Engineer: The target is a MEDS domain-containing protein from Bacillaceae: MQGQGIHVFYYSDKVEDYIQNAVSYIMAGIEQGEYILFLENERIFPMIQKELEKTLTPKQIESVHFINNFDFYFWNGNFYPETILSKFSDIVTPLIEKDNSVRTWGHVEWGSQEEFEETLEKFEIEVDQMLKDIKVISVCAYNAERVSDDLKDKLMRYHDYFMTDEDVRLVKQ

The starting binder is: MSEETRERIDAVFRKYPGLDFDAEEIRDQSKENARAYARRLYESGTDRSDEGFDFFREIMAILNAA

Co-folded model of the target and the binder:
Amino acid sequence: MQGQGIHVFYYSDKVEDYIQNAVSYIMAGIEQGEYILFLENERIFPMIQKELEKTLTPKQIESVHFINNFDFYFWNGNFYPETILSKFSDIVTPLIEKDNSVRTWGHVEWGSQEEFEETLEKFEIEVDQMLKDIKVISVCAYNAERVSDDLKDKLMRYHDYFMTDEDVRLVKQ
Amino acid sequence: MSEETRERIDAVFRKYPGLDFDAEEIRDQSKENARAYARRLYESGTDRSDEGFDFFREIMAILNAA
Repeated sequence: MQGQGIHVFYYSDKVEDYIQNAVSYIMAGIEQGEYILFLENERIFPMIQKELEKTLTPKQIESVHFINNFDFYFWNGNFYPETILSKFSDIVTPLIEKDNSVRTWGHVEWGSQEEFEETLEKFEIEVDQMLKDIKVISVCAYNAERVSDDLKDKLMRYHDYFMTDEDVRLVKQ
Repeated sequence: MSEETRERIDAVFRKYPGLDFDAEEIRDQSKENARAYARRLYESGTDRSDEGFDFFREIMAILNAA
């Protein structure tokens, strides 16, 4: 079965809503028997884990494969799309080949770098292209305060869905 | 920790003199403990400025390569 992935741009404004949406995403994945790759910083992830523990057993929460987002995106201190995609593929491809369903959530963060928005655009183009061949639901979450109007427009072009704290809508035809 | 790695870490501290990190917690620990300390400081919100991110990134690059 050839499949297409789903690429979601989450333009996140309020942290309380972010946590609630992340928890809902994880719970839906667990209910579907999916493997969940969750790329997040270590300040926010404990807050999500605490919310999950209110309704899920430790065994259910073990289905969430947490990786620190800095370690994933900035391996050796550099954001290299090709390396990031290779790491992503190394994790996901064996699972898909064994007929497992996978969903991912990646919180994209960066520091002060001129032209980093161009790097982010190139990264998301490559992710979108990869998802045409891999059946994975992938959320790329961005802090709205860090996203210029120009970057927002570019990101919307390379995702299937645009998500805010309150809704999700189809963007790409 | 090697002398070369220690000197590279010291150079990063000199590049970001306004940041309040504990150099001895990074410089004099095992690589694993230095990474854990740096990550805890950054993730706790201390020095979450863009300079703080860049400092953290540069330190982690040295520690991961060492």

Analyst: The structures and binding outcomes here are all predictions, with no experimental measurements behind them.

Engineer: Would R57Q in the binder be a gain or a loss for binding?

Analyst: A large predicted loss. Arg57, on the binder's helix 4, rests against target Gly77, and with glutamine no reliable binding pose emerges. Glycine leaves its backbone exposed, and arginine's long side chain may cover it better.

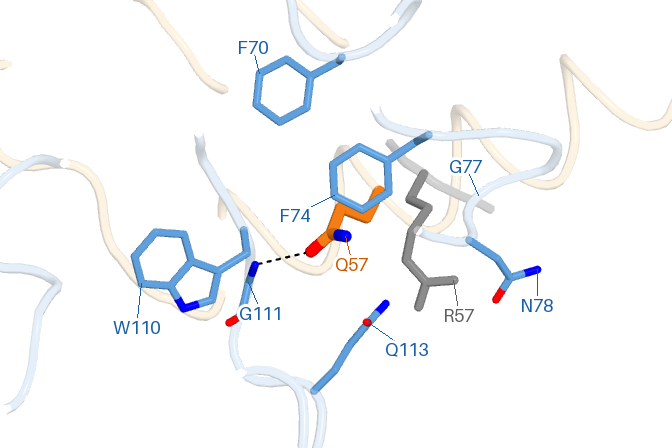
R57Q near target Phe74, Gly77 and Gln113, with the old side chain gray, the new one orange and target residues blue. Throughout, dashed lines are the polar contacts of just the one model drawn; only those that persist from model to model count as bonds in the text.

Engineer: After E43P, does binding go down?

Analyst: Yes, it is predicted to go down. Glu43, on binder helix 3, touches target Asn41 and Glu42, and hydrogen bonds to the target's Glu42 backbone and Asn68. Proline cannot make those side-chain bonds and may bend the helix, which could explain the variant's uncertain placement.

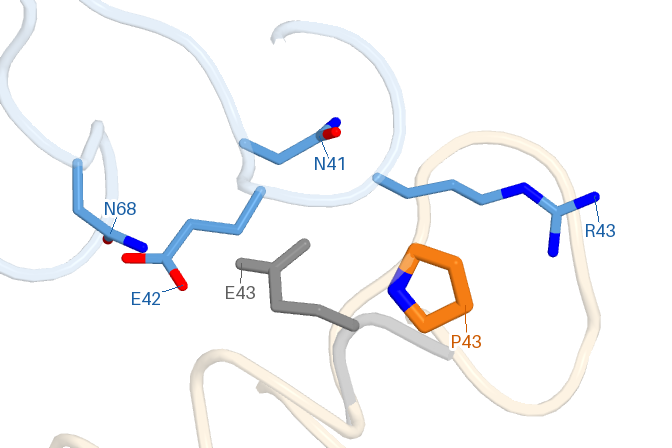
E43P beside target Asn41, Glu42, Arg43 and Asn68.

Engineer: How would binding shift if the binder took on E43D, F56Y and N64D?

Analyst: It is expected to weaken. The mutations shorten the binder's hydrogen-bonding Glu43, add a hydroxyl where Phe56 meets target Phe70, and put a charge where Asn64 grazes target Asn76. No clear pose remains, and no single mutation can be blamed.

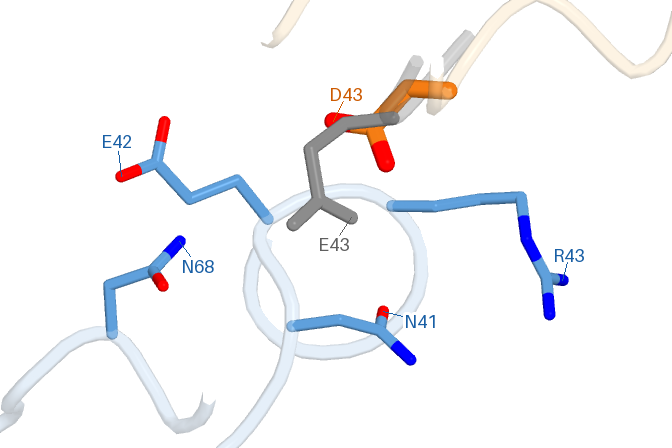
E43D near target Asn41, Glu42 and Asn68, with the variant laid onto the earlier design's pose.

Engineer: D50R, F56Y and R57Q: keep or toss?

Analyst: Toss; predicted binding worsens sharply. Binder Asp50 lies against target Gly111 and Ser112 and forms a salt bridge with target Arg146, which an arginine might repel. But R57Q is very damaging alone, so the unsettled pose says little about the other mutations.

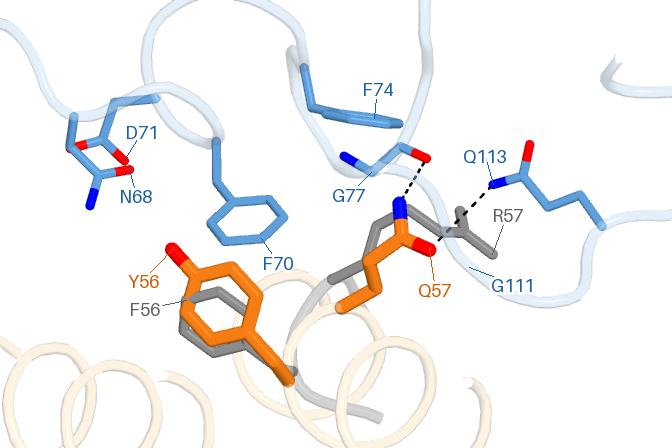
R57Q and F56Y near target Phe70, Phe74 and Gly77.

Engineer: Identify the impact of R57M on binding strength.

Analyst: Computed binding strength decreases. Methionine is long and flexible, yet the binder no longer sits dependably against target Gly77. Arginine's charged tip or extra reach may matter.

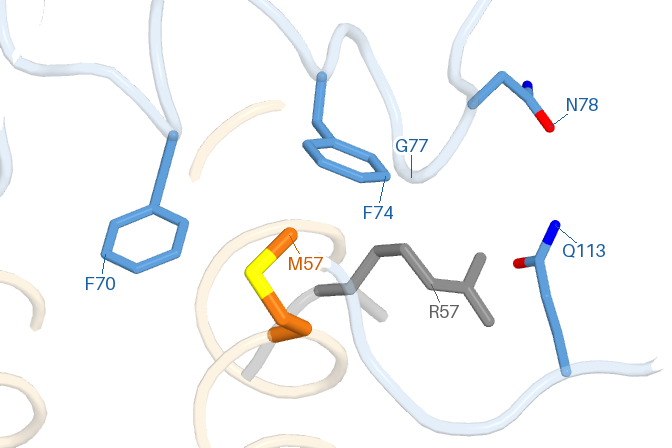
R57M near target Phe74, Gly77 and Asn78.

Engineer: Would A61L be a gain or a loss?

Analyst: A predicted loss. Ala61, on binder helix 4, has no lasting contact with the target, and leucine leaves the pose in doubt. The contacts don't explain this result.

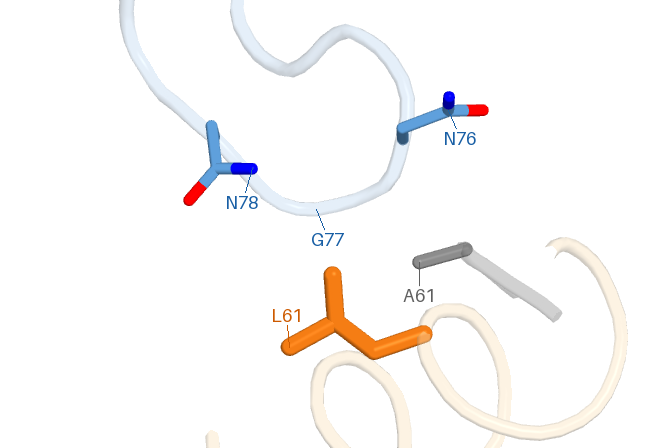
A61L near target Asn76, Gly77 and Asn78.

Engineer: With R57I, does binding drop?

Analyst: Yes, modelled binding drops. Where binder Arg57 lies on target Gly77, isoleucine gives no trustworthy arrangement. Like glutamine and methionine, it is shorter and uncharged, suggesting that hydrophobic surface alone cannot replace arginine.

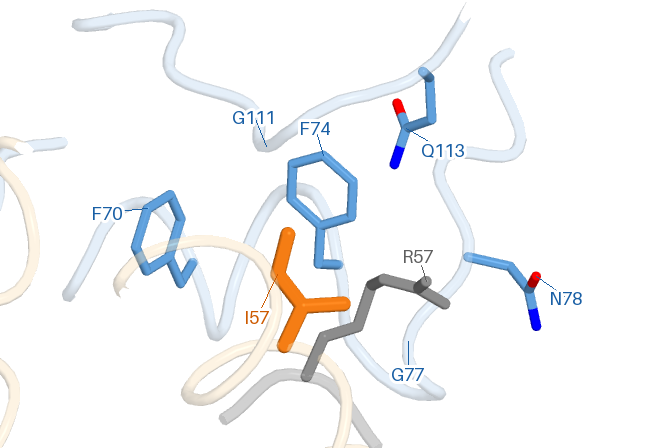
R57I near target Phe74, Gly77 and Gln113.

Engineer: How would binding shift with M60W?

Analyst: It would likely weaken, by the prediction. Met60, on binder helix 4, makes no consistent target contact. Tryptophan's bulky rings might crowd the nearby target loop, though the pose is too uncertain to show it.

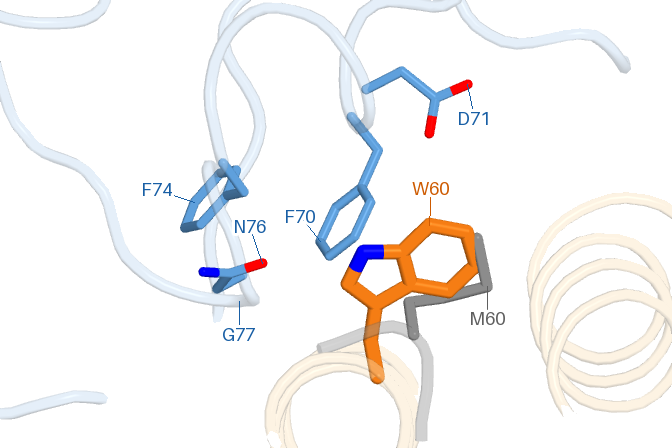
M60W near target Phe74, Asn76 and Gly77.

Engineer: R39K, F53Y and N64V: keep or toss?

Analyst: Toss; predicted binding is far worse. Binder Arg39 forms a salt bridge with target Asp71, binder Phe53 nestles among target Phe70, Phe74, Trp110 and Gly111, and binder Asn64 skims target Asn76. The variant has no settled pose. A shorter cation or a hydroxyl in that aromatic patch could be responsible, but the effects aren't separated.

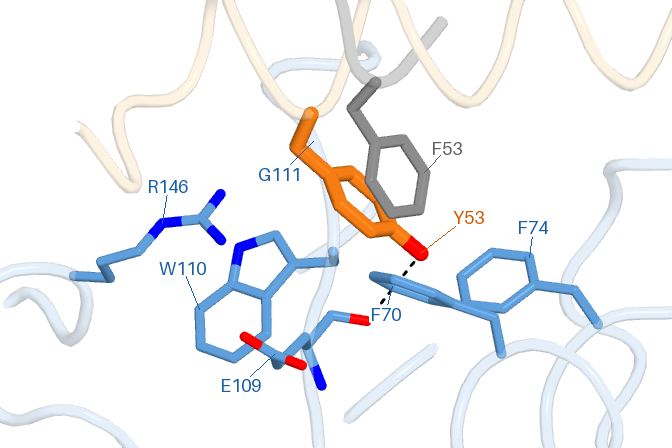
F53Y among target Phe70, Phe74, Glu109 and Trp110.

Engineer: What is the impact of F21V, F56Y and M60A?

Analyst: Predicted binding strength decreases. Of these binder residues, only Phe56 steadily touches the target, at Phe70, and the variant's placement is unclear. Shrinking Met60 and the loop residue Phe21 might loosen the binder's own fold, so the tyrosine need not be the cause.

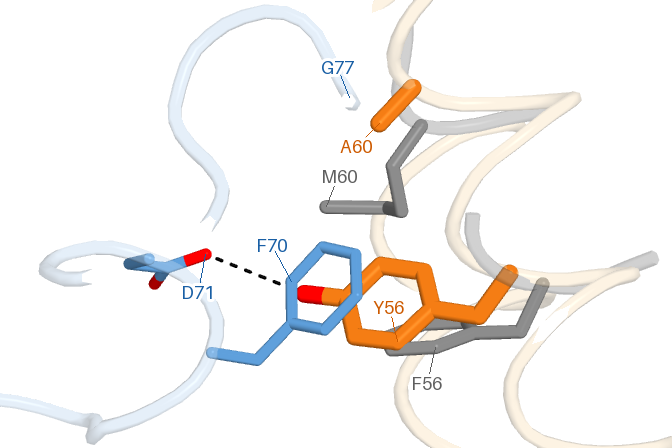
F56Y and M60A near target Phe70, Asp71 and Gly77.

Engineer: Would S30L, R57Q and N64D together be a gain or a loss?

Analyst: A computed loss. Binder Ser30 has no regular target partner, while the other mutations alter residues beside target Gly77 and Asn76, and no convincing pose results. The contacts don't say why the drop is milder than with R57Q alone.

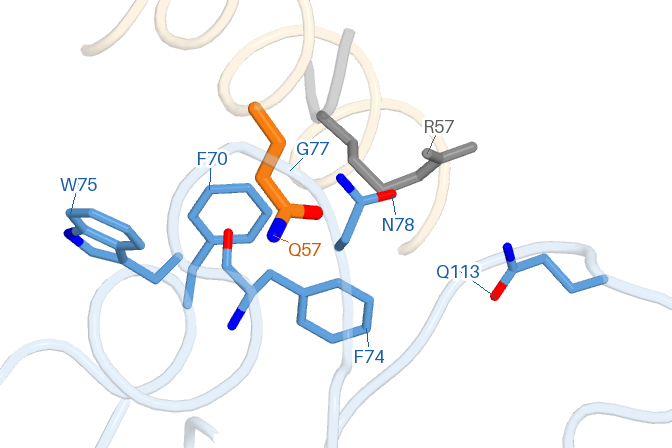
R57Q near target Phe74, Trp75 and Gly77, with the variant laid onto the earlier design's pose.

Engineer: After R48Y, does binding go down?

Analyst: Yes, it is expected to. Arg48, on binder helix 4, holds no stable target contact, yet tyrosine makes the docking uncertain. Nothing in the contacts accounts for that.

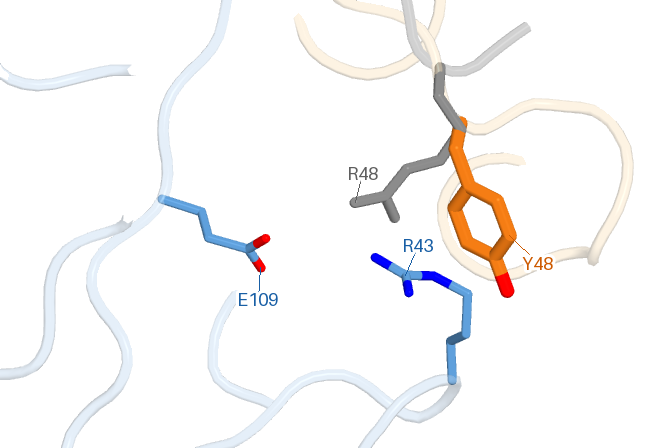
R48Y near target Arg43 and Glu109.

Engineer: How would binding shift if the binder took on F53T?

Analyst: It is predicted to weaken greatly. Binder Phe53 fills the patch formed by target Phe70, Phe74, Trp110 and Gly111, and with threonine no definite pose survives. A small polar side chain probably leaves those aromatic surfaces uncovered.

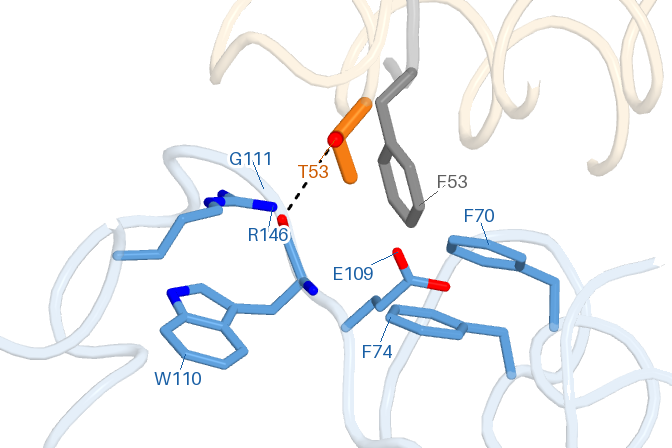
F53T among target Phe70, Phe74, Trp110 and Gly111.

Engineer: R39P, E43F and F53Y: keep or toss?

Analyst: Toss; modelled binding worsens severely. The binder loses the side chains that pair with target Asp71 and hydrogen bond to target Glu42 and Asn68, and cannot be placed reliably. Proline in helix 3 and a hydroxyl at the aromatic patch may add to the damage, in unknown shares.

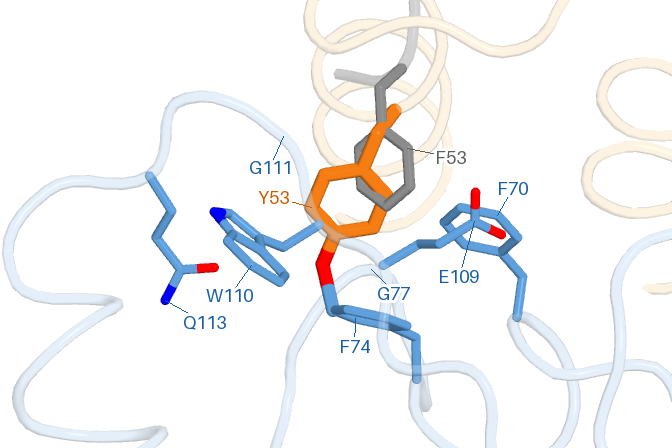
F53Y near target Phe70, Phe74 and Trp110.

Engineer: Identify the impact of N33R, D50R and R57Q.

Analyst: Expected binding strength decreases. Binder Asn33 has no persistent target contact, while the other mutations disturb residues facing target Arg146 and Gly77. Charge repulsion and lost reach are plausible causes, but the doubtful pose confirms neither.

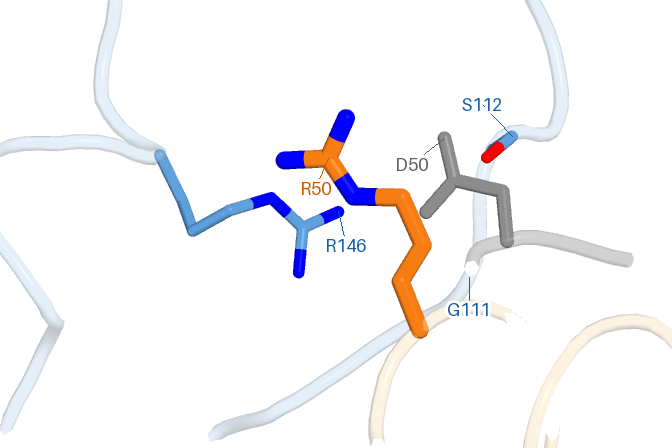
D50R beside target Gly111, Ser112 and Arg146.

Engineer: Would R39N be a gain or a loss?

Analyst: A large predicted loss. Short, neutral asparagine cannot reproduce binder Arg39's salt bridge to target Asp71, and the pose becomes unreliable, suggesting that this pairing anchors helix 3. The starting binder remains the best design so far.

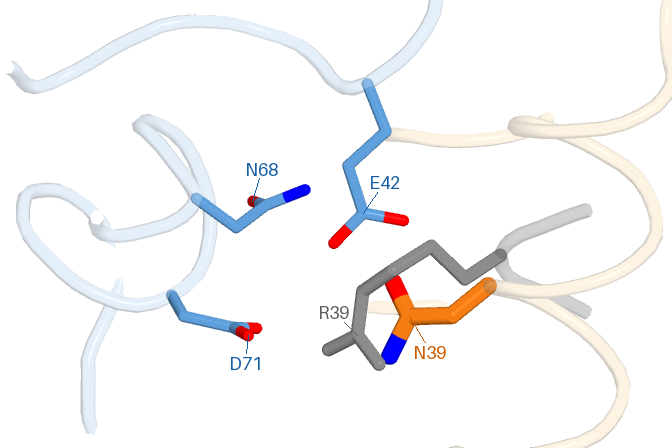
R39N near target Glu42, Asn68 and Asp71.

Engineer: After E43D, D50Y and M60V, does binding go down?

Analyst: No, predicted binding rises greatly instead. Binder Asp43 keeps the hydrogen bonds to the target's Glu42 backbone and Asn68 and adds a backbone hydrogen bond with target Arg43, though it sits near Glu42's like charge. Binder Tyr50 gives up the salt bridge to lie against target Arg146 and Glu109, hydrogen bonding to the latter. Its ring and hydroxyl may suit that mixed-charge surface better than an acid does.

Binder Val60 brushes target Asn76 and Gly77, where methionine has no steady contact. Elsewhere, binder Arg39 now meets target Asn68, and binder Tyr42 hydrogen bonds to target Asn41 and touches Asn69. No mutation can take the credit alone, and all three carry forward in the best design so far.

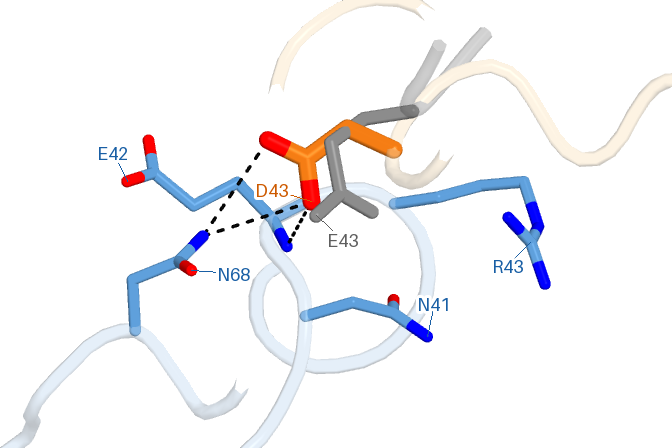
E43D beside target Asn41, Glu42, Arg43 and Asn68.

Engineer: How would binding shift if that design took on G52A?

Analyst: It is predicted to strengthen. Binder Gly52 has no lasting target contact, whereas alanine just reaches target Phe70. Binder Asp54 gains contact with target Gly111, binder Arg57 trades target Gly77 for Asn78, and binder Phe56 loses target Phe74. Alanine favors helices more than glycine does, so a steadier helix 4 may matter more than the light new touch. G52A joins the best design so far.

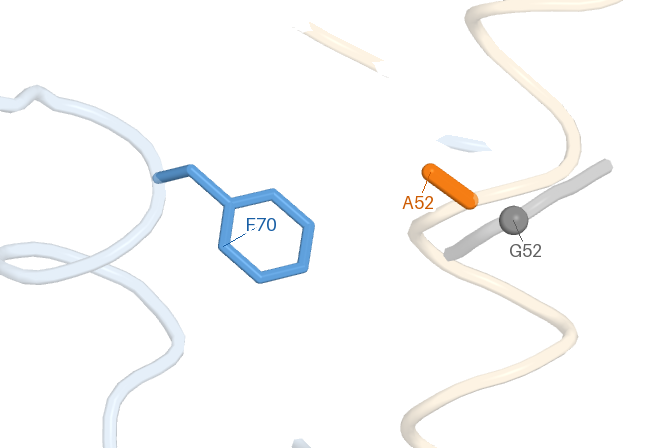
G52A beside target Phe70.

Engineer: S30P: keep or toss?

Analyst: Keep; computed binding improves. Neither serine nor proline here steadily touches the target, but neighboring binder Lys31 gains a hydrogen bond to target Asn76, while binder Asp54 loses its contact with target Gly111. Proline often suits the start of a helix and may help position helix 3, an indirect effect the contacts don't establish.

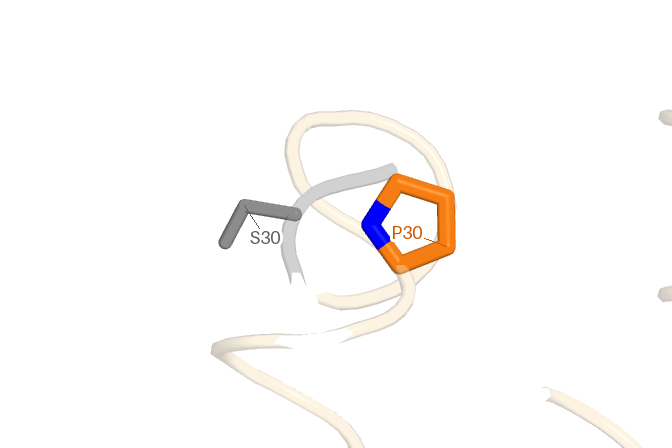
S30P, with no target residue close enough to be drawn.

Engineer: Which design is best overall?

Analyst: The one carrying S30P, E43D, D50Y, G52A and M60V, which has a confidently modelled interface and is predicted to bind far better than the start: MSEETRERIDAVFRKYPGLDFDAEEIRDQPKENARAYARRLYDSGTDRSYEAFDFFREIVAILNAA

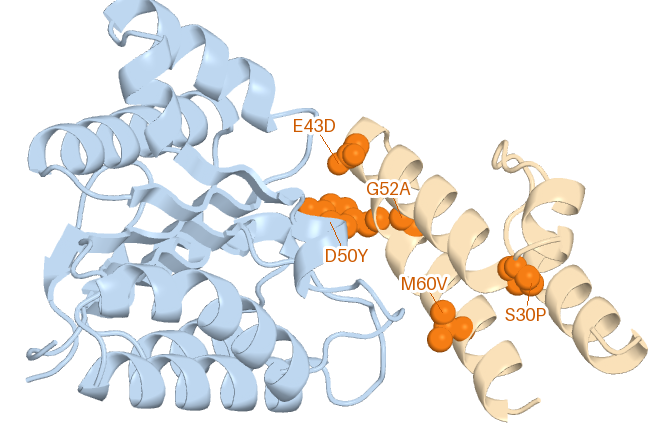
The final complex, with the target pale blue, the binder pale orange and the side chains that differ from the start as orange spheres.

Engineer: What does this target want from a binder?

Analyst: The predictions favor an aromatic center with polar contacts around it. On binder helix 4, Phe53 covers target Phe70, Phe74 and Trp110, and Phe56 spans target Phe70 and the loop from Phe74 to Gly77. In the final model, binder Arg57 lies along target Phe74, Gly77 and Gln113, and no replacement tried matches it.

On binder helix 3, they favor arginine at 39 for target Asp71, tyrosine at 42 to hydrogen bond with target Asn41, Asn69 and Glu109, and a hydrogen-bonding acid at 43. Binder Lys31 and Arg35 add hydrogen bonds to target Asn76 and the Trp75 backbone. The binder's Asp43, Tyr50 and Val60 are favored as a set, while Ala52 and Pro30 may help by steadying its helices.

The predictions argue against a small polar residue at binder position 53, shorter neutral residues at 39 or 57, proline at 43, tyrosine at 48, and extra bulk at 60 or 61.